# Designing an antibody Fv against a Pseudomonas TetR regulator

Our target is a TetR family transcriptional regulator from Pseudomonas, possibly just one domain of it. The site is mostly helical, with hydrophobic side chains bordered by charged residues and loops.

The target sequence: MAFDRTQQLEQALLAVIAAATKMGVSSDALCAEAVGGLMADRNWQWSLSEHKHGAADEIEEALTKYLLAGVAKSPPTYRESPLL

Our starting Fv: VH: DVQLQESGPSLVKPSQTLSLTCSVTGDSVSRNYWSWIRKFPGNRLEYMGFVNDEGNAGYNPSLKSRISITRDTSKNQYYLDLNSVTTEDTATYYCANARFRYWGQGTLVTVSA VL: DIVLTQSPATLSVTPGNSVSLSCRASQSVIFGLHWYQQKSHESPRLLIKYARISASGIPSRFSGSGSGTDFTLSINSVETEDFGMYFCQQFSTGNFTFGGGTKLEIK

Modelled complex:
Amino acid sequence: MAFDRTQQLEQALLAVIAAATKMGVSSDALCAEAVGGLMADRNWQWSLSEHKHGAADEIEEALTKYLLAGVAKSPPTYRESPLL
Amino acid sequence: DVQLQESGPSLVKPSQTLSLTCSVTGDSVSRNYWSWIRKFPGNRLEYMGFVNDEGNAGYNPSLKSRISITRDTSKNQYYLDLNSVTTEDTATYYCANARFRYWGQGTLVTVSA
Amino acid sequence: DIVLTQSPATLSVTPGNSVSLSCRASQSVIFGLHWYQQKSHESPRLLIKYARISASGIPSRFSGSGSGTDFTLSINSVETEDFGMYFCQQFSTGNFTFGGGTKLEIK
């Protein structure tokens, strides 16, 4: 299914962020450099201008999920909205 | 393309539970992380917490004894419940995605006897 | 928690002049700081991400600088539509926090 590939790519990106952090690179510095590279004139040979905003969005979504994974979480509570 | 809209009461009495709904269009509640933020009358913003793509929630420690954030993936909605409110909980409440790129329009909730 | 201190609390400016708004973090956030604008009766709008990168559709008169603990939002030649609240927000830890805000108002 198409969303499986999207989930696989997101997990791959999260793994890269986590690995970079383990190697001593802060996750916000890593993602700032990546997003900055997409927006600036660095012209990475594989980078296409029409995809730069969407690619930056994916990096930012992944960084958000990475940061929130370290927050203490409560299990789902079962709460139904009042029936009206 | 992602849109969020808050709904719920505009007036809540002290000691009651403040309950709000965020309706999401253009994205799936089940696939992403979603948050609540509030703005007090003095313009101070407070991050309240999130619900993740597994339905687990994380909360601002200042609220953790009173707050619950839940979701209903079949309705593509997520919810805020804030227990035991006081007049200090009077604020404009916003739903937003977890990176604060897309915000709802906000709903003013007044806590008054 | 990372405390963000914005100064000044209120900044009065004549349109056409330039201003700088300060945000200081209680500990290093490296580049994990964003700037938002909120006009009356509107939702917050992302202006600058990662301290220095303009969000999509933001006028070039807005720019950000700084890293670590000391950050600046600059508005070159303030326009009447720029009056409102400005917030910094740290995006370096999962317990996100906002600064107290700077109100930009007409002199």

Every structure here is computed rather than measured, as is every verdict on whether binding rises, falls or holds. Numbering is sequential along each chain. Antibody residues are labeled heavy or light, and unlabeled residues belong to the target. We build each variant on the best design so far, the incumbent.

## Heavy Y33I/N52G/R99Y and light G94I

In the heavy Y33I/N52G/R99Y, light G94I variant, predicted recognition is poorer than in the incumbent. Heavy R99, in CDR-H3, forms salt bridges with D57, E60 and E61; tyrosine reaches only E61, although heavy R101 picks up E60. Heavy I33 preserves packing on K65 and L68, while the other mutations remove marginal contacts. Lost charge pairing may contribute, but we cannot isolate it.

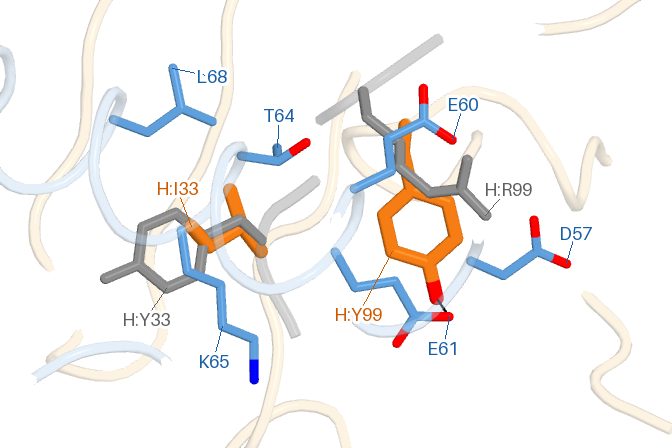
Heavy R99Y/Y33I near D57, E60, E61, K65 and L68, with old side chains gray, new ones orange and target residues blue. Only one of the repeated predictions is pictured each time, with dashes for its possible hydrogen bonds; a bond that most other predictions lack is treated as absent in the text.

## Heavy D53E and light F31W/G94M/F96V

In silico, the affinity of heavy D53E with light F31W/G94M/F96V falls sharply. No reliable pose emerges. In the incumbent, light F31 rests on A32 and light F96 on L68, so enlarging one and shrinking the other could disturb the fit.

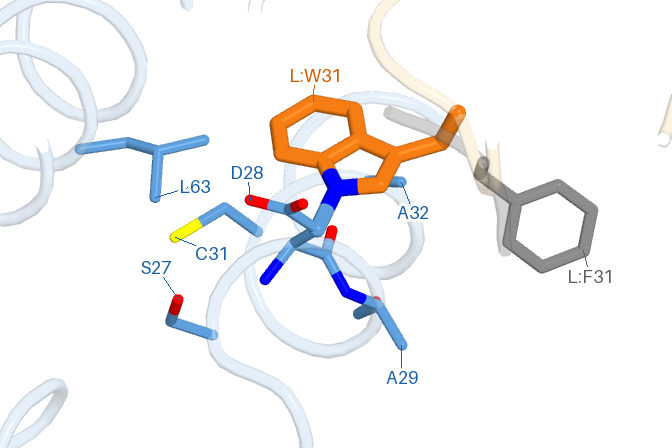
Light F31W beside D28, A29 and A32.

## Heavy G58Y

Next we model heavy G58Y, which appears to impair binding. The CDR-H2 glycine only grazes V71 and A72. Tyrosine settles against V71, but heavy F50 loses that contact, suggesting that the new ring competes with its neighbor.

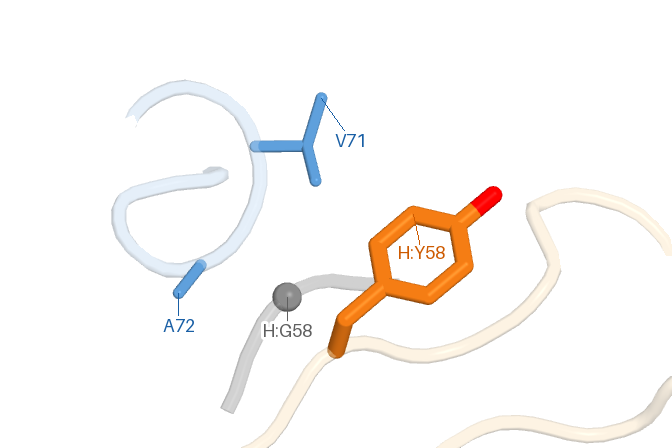
Heavy G58Y beside V71 and A72.

## Heavy R31I/D53Y and light I30L/G32Q

We compare heavy R31I/D53Y plus light I30L/G32Q with the incumbent, and its computed binding is much worse. The complex cannot be placed with confidence. Light G32 had offered a backbone hydrogen bond to D28, and glutamine might crowd that approach, though the other mutations remain suspects.

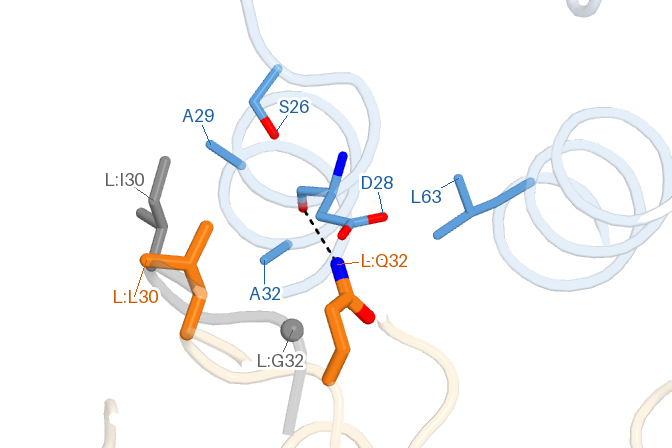
Light I30L/G32Q near S26, D28 and A29.

## Heavy A57S

With heavy A57S, recognition is expected to be poorer. This CDR-H2 residue's backbone hydrogen bond shifts from the backbone of S74 to that of K73. The hydroxyl finds no partner on the target, but the contacts do not really explain the loss.

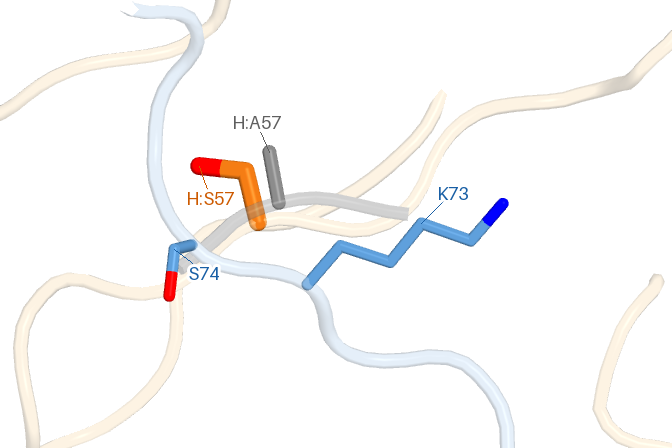
Heavy A57S beside K73 and S74.

## Heavy G58E

For heavy G58E, modeled affinity drops steeply. There is no dependable pose to inspect. Both tyrosine and glutamate fare worse than glycine, so space beside V71 and A72 is probably tight, and burying a charge would cost more still.

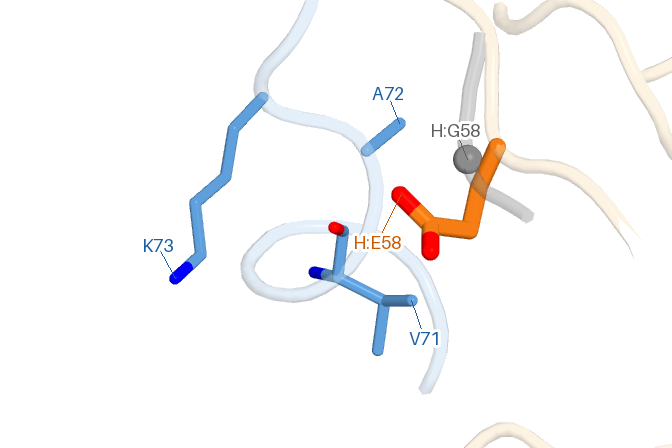
Heavy G58E near V71, A72 and K73.

## Heavy F50L

Modeling heavy F50L suggests severely impaired binding. The CDR-H2 phenylalanine lies against hydrophobic L68 and V71. Leucine is also hydrophobic, yet gives no convincing pose, so greasiness alone seems insufficient.

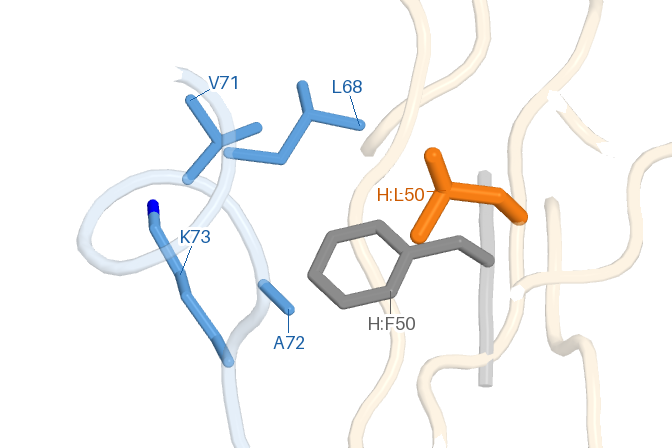
Heavy F50L near L68 and V71.

## Heavy R99S and light I30S/S54R/F91L

Weighed against the incumbent, heavy R99S with light I30S/S54R/F91L is predicted to bind about equally. Heavy R99's salt bridges give way to hydrogen bonds to E61 from heavy S99 and heavy N97. Light L91 largely withdraws from L63, T64 and L67, and light R54 makes no lasting contact. Meanwhile, light S30 hydrogen-bonds to S26 and D28. Gains and losses may cancel.

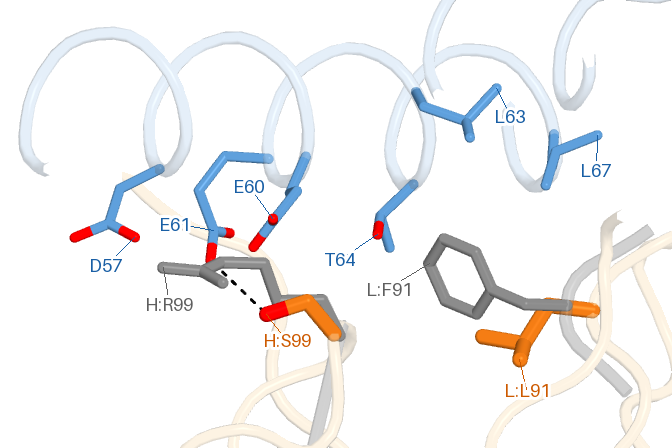
Heavy R99S and light F91L near E61, L63, T64 and L67.

## Heavy N97F/R99T and light Y50Q/S92T

In the heavy N97F/R99T, light Y50Q/S92T variant, computed recognition roughly equals the incumbent's. Heavy T99 lies against E60, E61 and T64 without salt bridges, and heavy F97 adds packing on E61. Light Q50 trades broad aromatic contact for a hydrogen bond to E60, while light T92 lets go of D28. Apparently, the acidic patch can be covered without heavy R99.

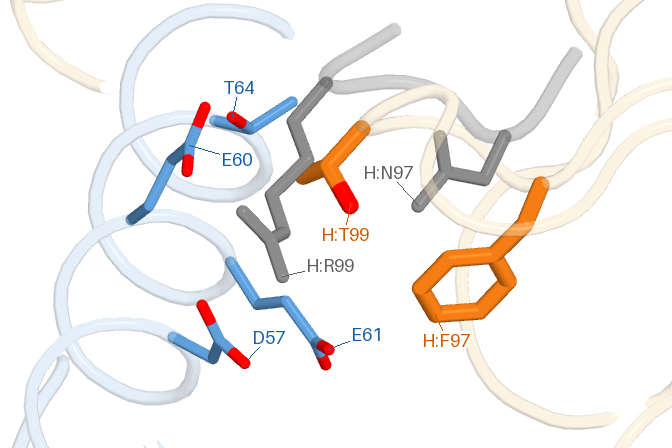
Heavy R99T/N97F near D57, E60, E61 and T64.

## Heavy F50P

In silico, heavy F50P has affinity on par with the incumbent. Proline keeps L68 and loses V71, while heavy N52 gains contact with A72. A ring of aromatic character is evidently not required. Why proline is tolerated and leucine is not remains unclear, though local shape may matter.

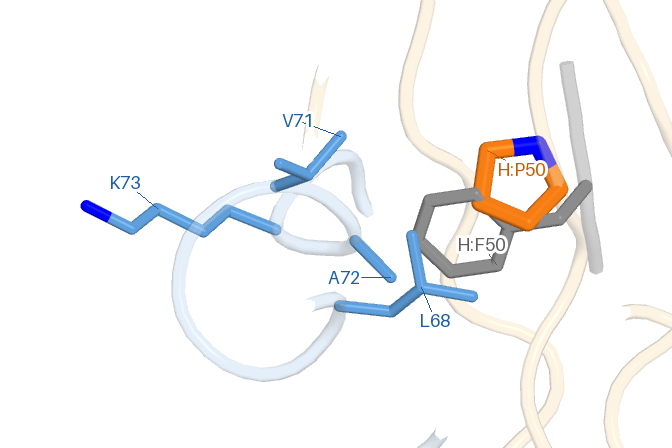
Heavy F50P near L68, V71 and A72.

## Light I30S

Now we model light I30S alone, and it appears to enhance binding. In CDR-L1, isoleucine merely brushes S26, D28 and A29, whereas serine hydrogen-bonds to S26 and D28. A small hydroxyl side chain plausibly suits this polar spot. Light F31 also gains a backbone hydrogen bond to D28, and heavy D53 a salt bridge with K65. This becomes our incumbent.

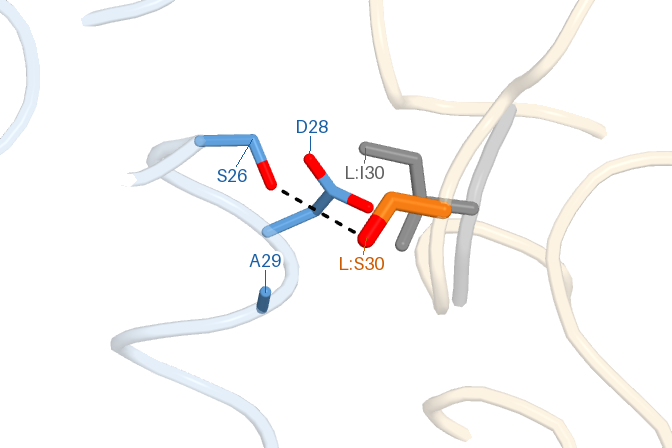
Light I30S beside S26, D28 and A29.

## Light I53R

Set against that incumbent, light I53R has far worse predicted binding. The CDR-L2 isoleucine sits on V35, and with arginine we get no trustworthy pose. A long, charged side chain probably suits this nonpolar surface poorly.

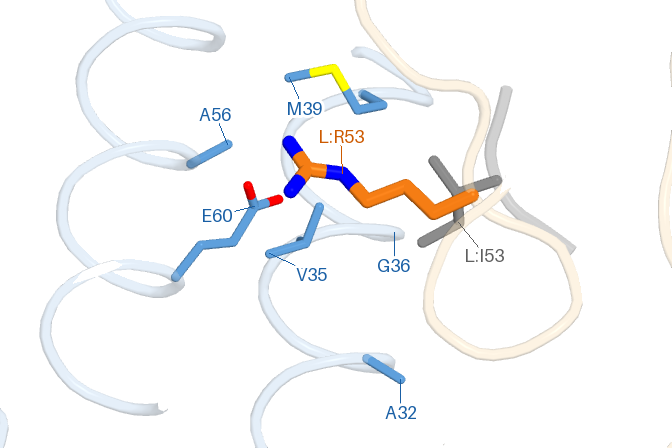
Light I53R laid onto the earlier design's pose, near V35, G36 and M39.

## Light F31S/Y50F/R52S/F91A

In the light F31S/Y50F/R52S/F91A variant, predicted recognition improves. Light F50 retains the tyrosine's packing on C31, A32, V35, E60 and L63, so the hydroxyl seems dispensable. Light S31 keeps the backbone bond to D28, and heavy R101 gains a salt bridge with E60.

Yet light S52 gives up a salt bridge with E33, light A91 loses most packing on L63 and L67, and light G32 releases D28. Smaller side chains may let the Fv seat better, but no single mutation can claim the credit. We carry them all forward.

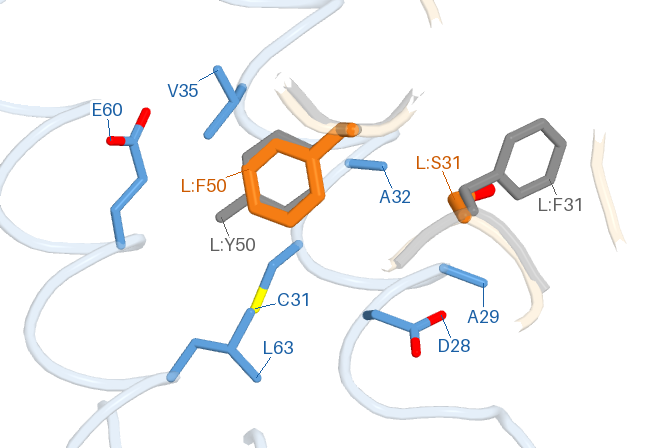
Light Y50F/F31S near D28, C31, A32, V35 and L63.

## Heavy N56D

For heavy N56D, computed affinity stays about level. Like asparagine, aspartate rests against K73, and heavy A57 gains a backbone bond with S74. The new charge forms no salt bridge with the lysine, and we keep the incumbent.

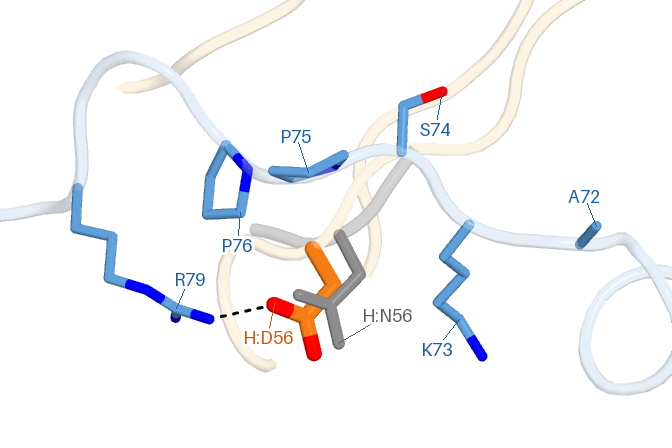
Heavy N56D near K73 and S74.

## Light V29I/S31F/F50Y/S54L

The model of light V29I/S31F/F50Y/S54L points to impaired binding. Restored light F31 packs on A29 and light S92 bonds to D28, but restored light Y50 misses C31 and V35. Light I29 and light L54 add no firm contact. Looser packing may be responsible, although tyrosine reached both residues in earlier designs.

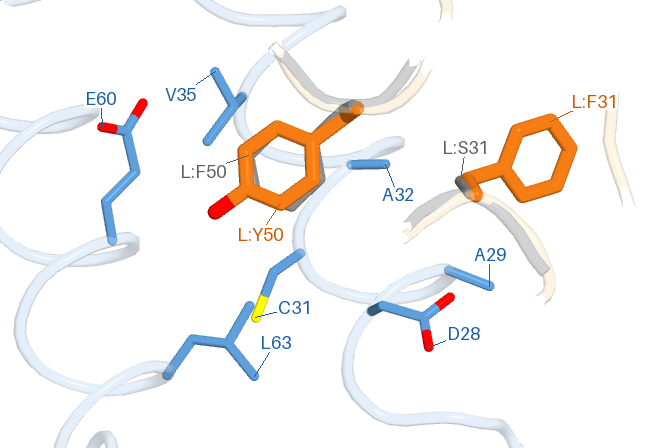
Light F50Y/S31F near A29, C31, A32 and V35.

## Heavy N32M and light V29P/S30T/I53S

Compared with the incumbent, heavy N32M with light V29P/S30T/I53S is expected to bind much more weakly. Light T30 touches S26 but loses the hydrogen bond to D28, as does the light S31 backbone. Light S53 leaves V35 and G36, and heavy R101 drops E60. Heavy M32 and light P29 stay peripheral. Polar and hydrophobic anchors slip together, so we cannot apportion the blame.

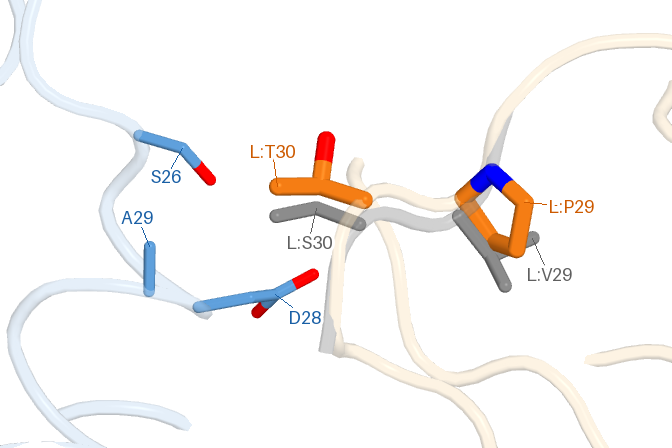
Light S30T/V29P beside S26, D28 and A29.

## Heavy Y33E/Y59M/A98E and light S31K

In the heavy Y33E/Y59M/A98E, light S31K variant, modeled recognition is about equal to the incumbent's. Light K31 keeps the backbone bond to D28 and adds packing on A29 and A32. Heavy E33 retains L68 but loses K65, and heavy M59 makes no stable contact. Heavy E98 packs on T64 but approaches like-charged E61. New contacts to E61 from heavy R31 and heavy N32 may offset that repulsion and the lost grip on E60 and V35 by heavy R101 and light F50, respectively.

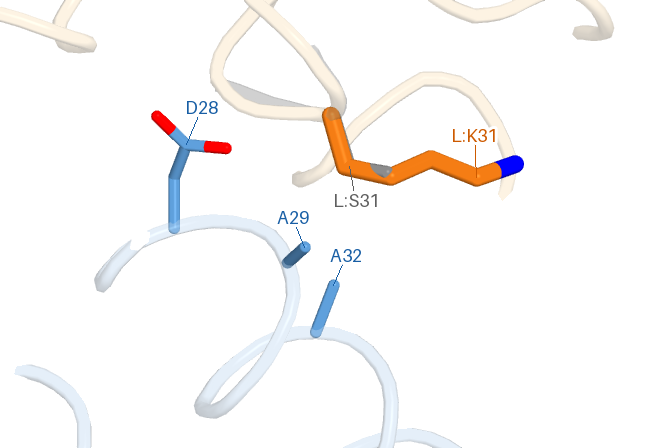
Light S31K beside D28, A29 and A32.

## What this target wants

Our best design carries light I30S/F31S/Y50F/R52S/F91A with the heavy chain unchanged, and it is predicted to bind far better than the start.

The final sequence: VH: DVQLQESGPSLVKPSQTLSLTCSVTGDSVSRNYWSWIRKFPGNRLEYMGFVNDEGNAGYNPSLKSRISITRDTSKNQYYLDLNSVTTEDTATYYCANARFRYWGQGTLVTVSA VL: DIVLTQSPATLSVTPGNSVSLSCRASQSVSSGLHWYQQKSHESPRLLIKFASISASGIPSRFSGSGSGTDFTLSINSVETEDFGMYFCQQASTGNFTFGGGTKLEIK

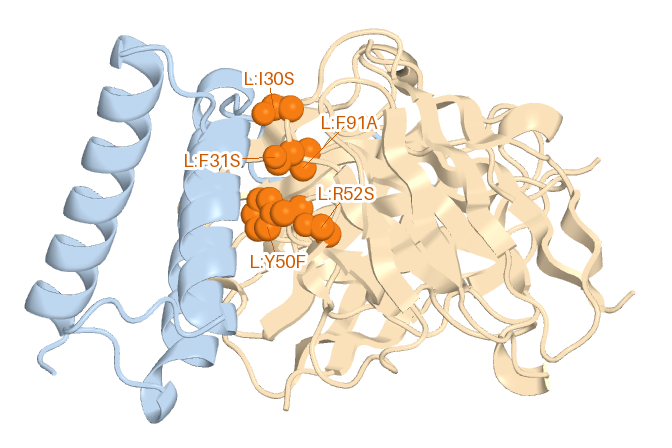
The final complex, with the target pale blue, the binder pale orange and side chains that differ from the start as orange spheres.

The predictions favor a small hydrogen-bonding side chain at light 30, facing D28 with support from the light 31 backbone. They favor nonpolar cover around V35, supplied by light F50 and light I53. Heavy Y33, heavy F50 and light F96 gather around L68, though proline can stand in at heavy 50.

Complementary charges complete the modeled interface. Heavy R99, heavy R101 and light K49 meet the acidic patch of D57, E60 and E61, while heavy D53 and heavy D81 pair with K65 and R79. Heavy R99 can be replaced in some combinations, without a predicted gain.

Finally, the predictions argue against bulk or charge at heavy 58, leucine at heavy 50, serine at heavy 57 and arginine at light 53.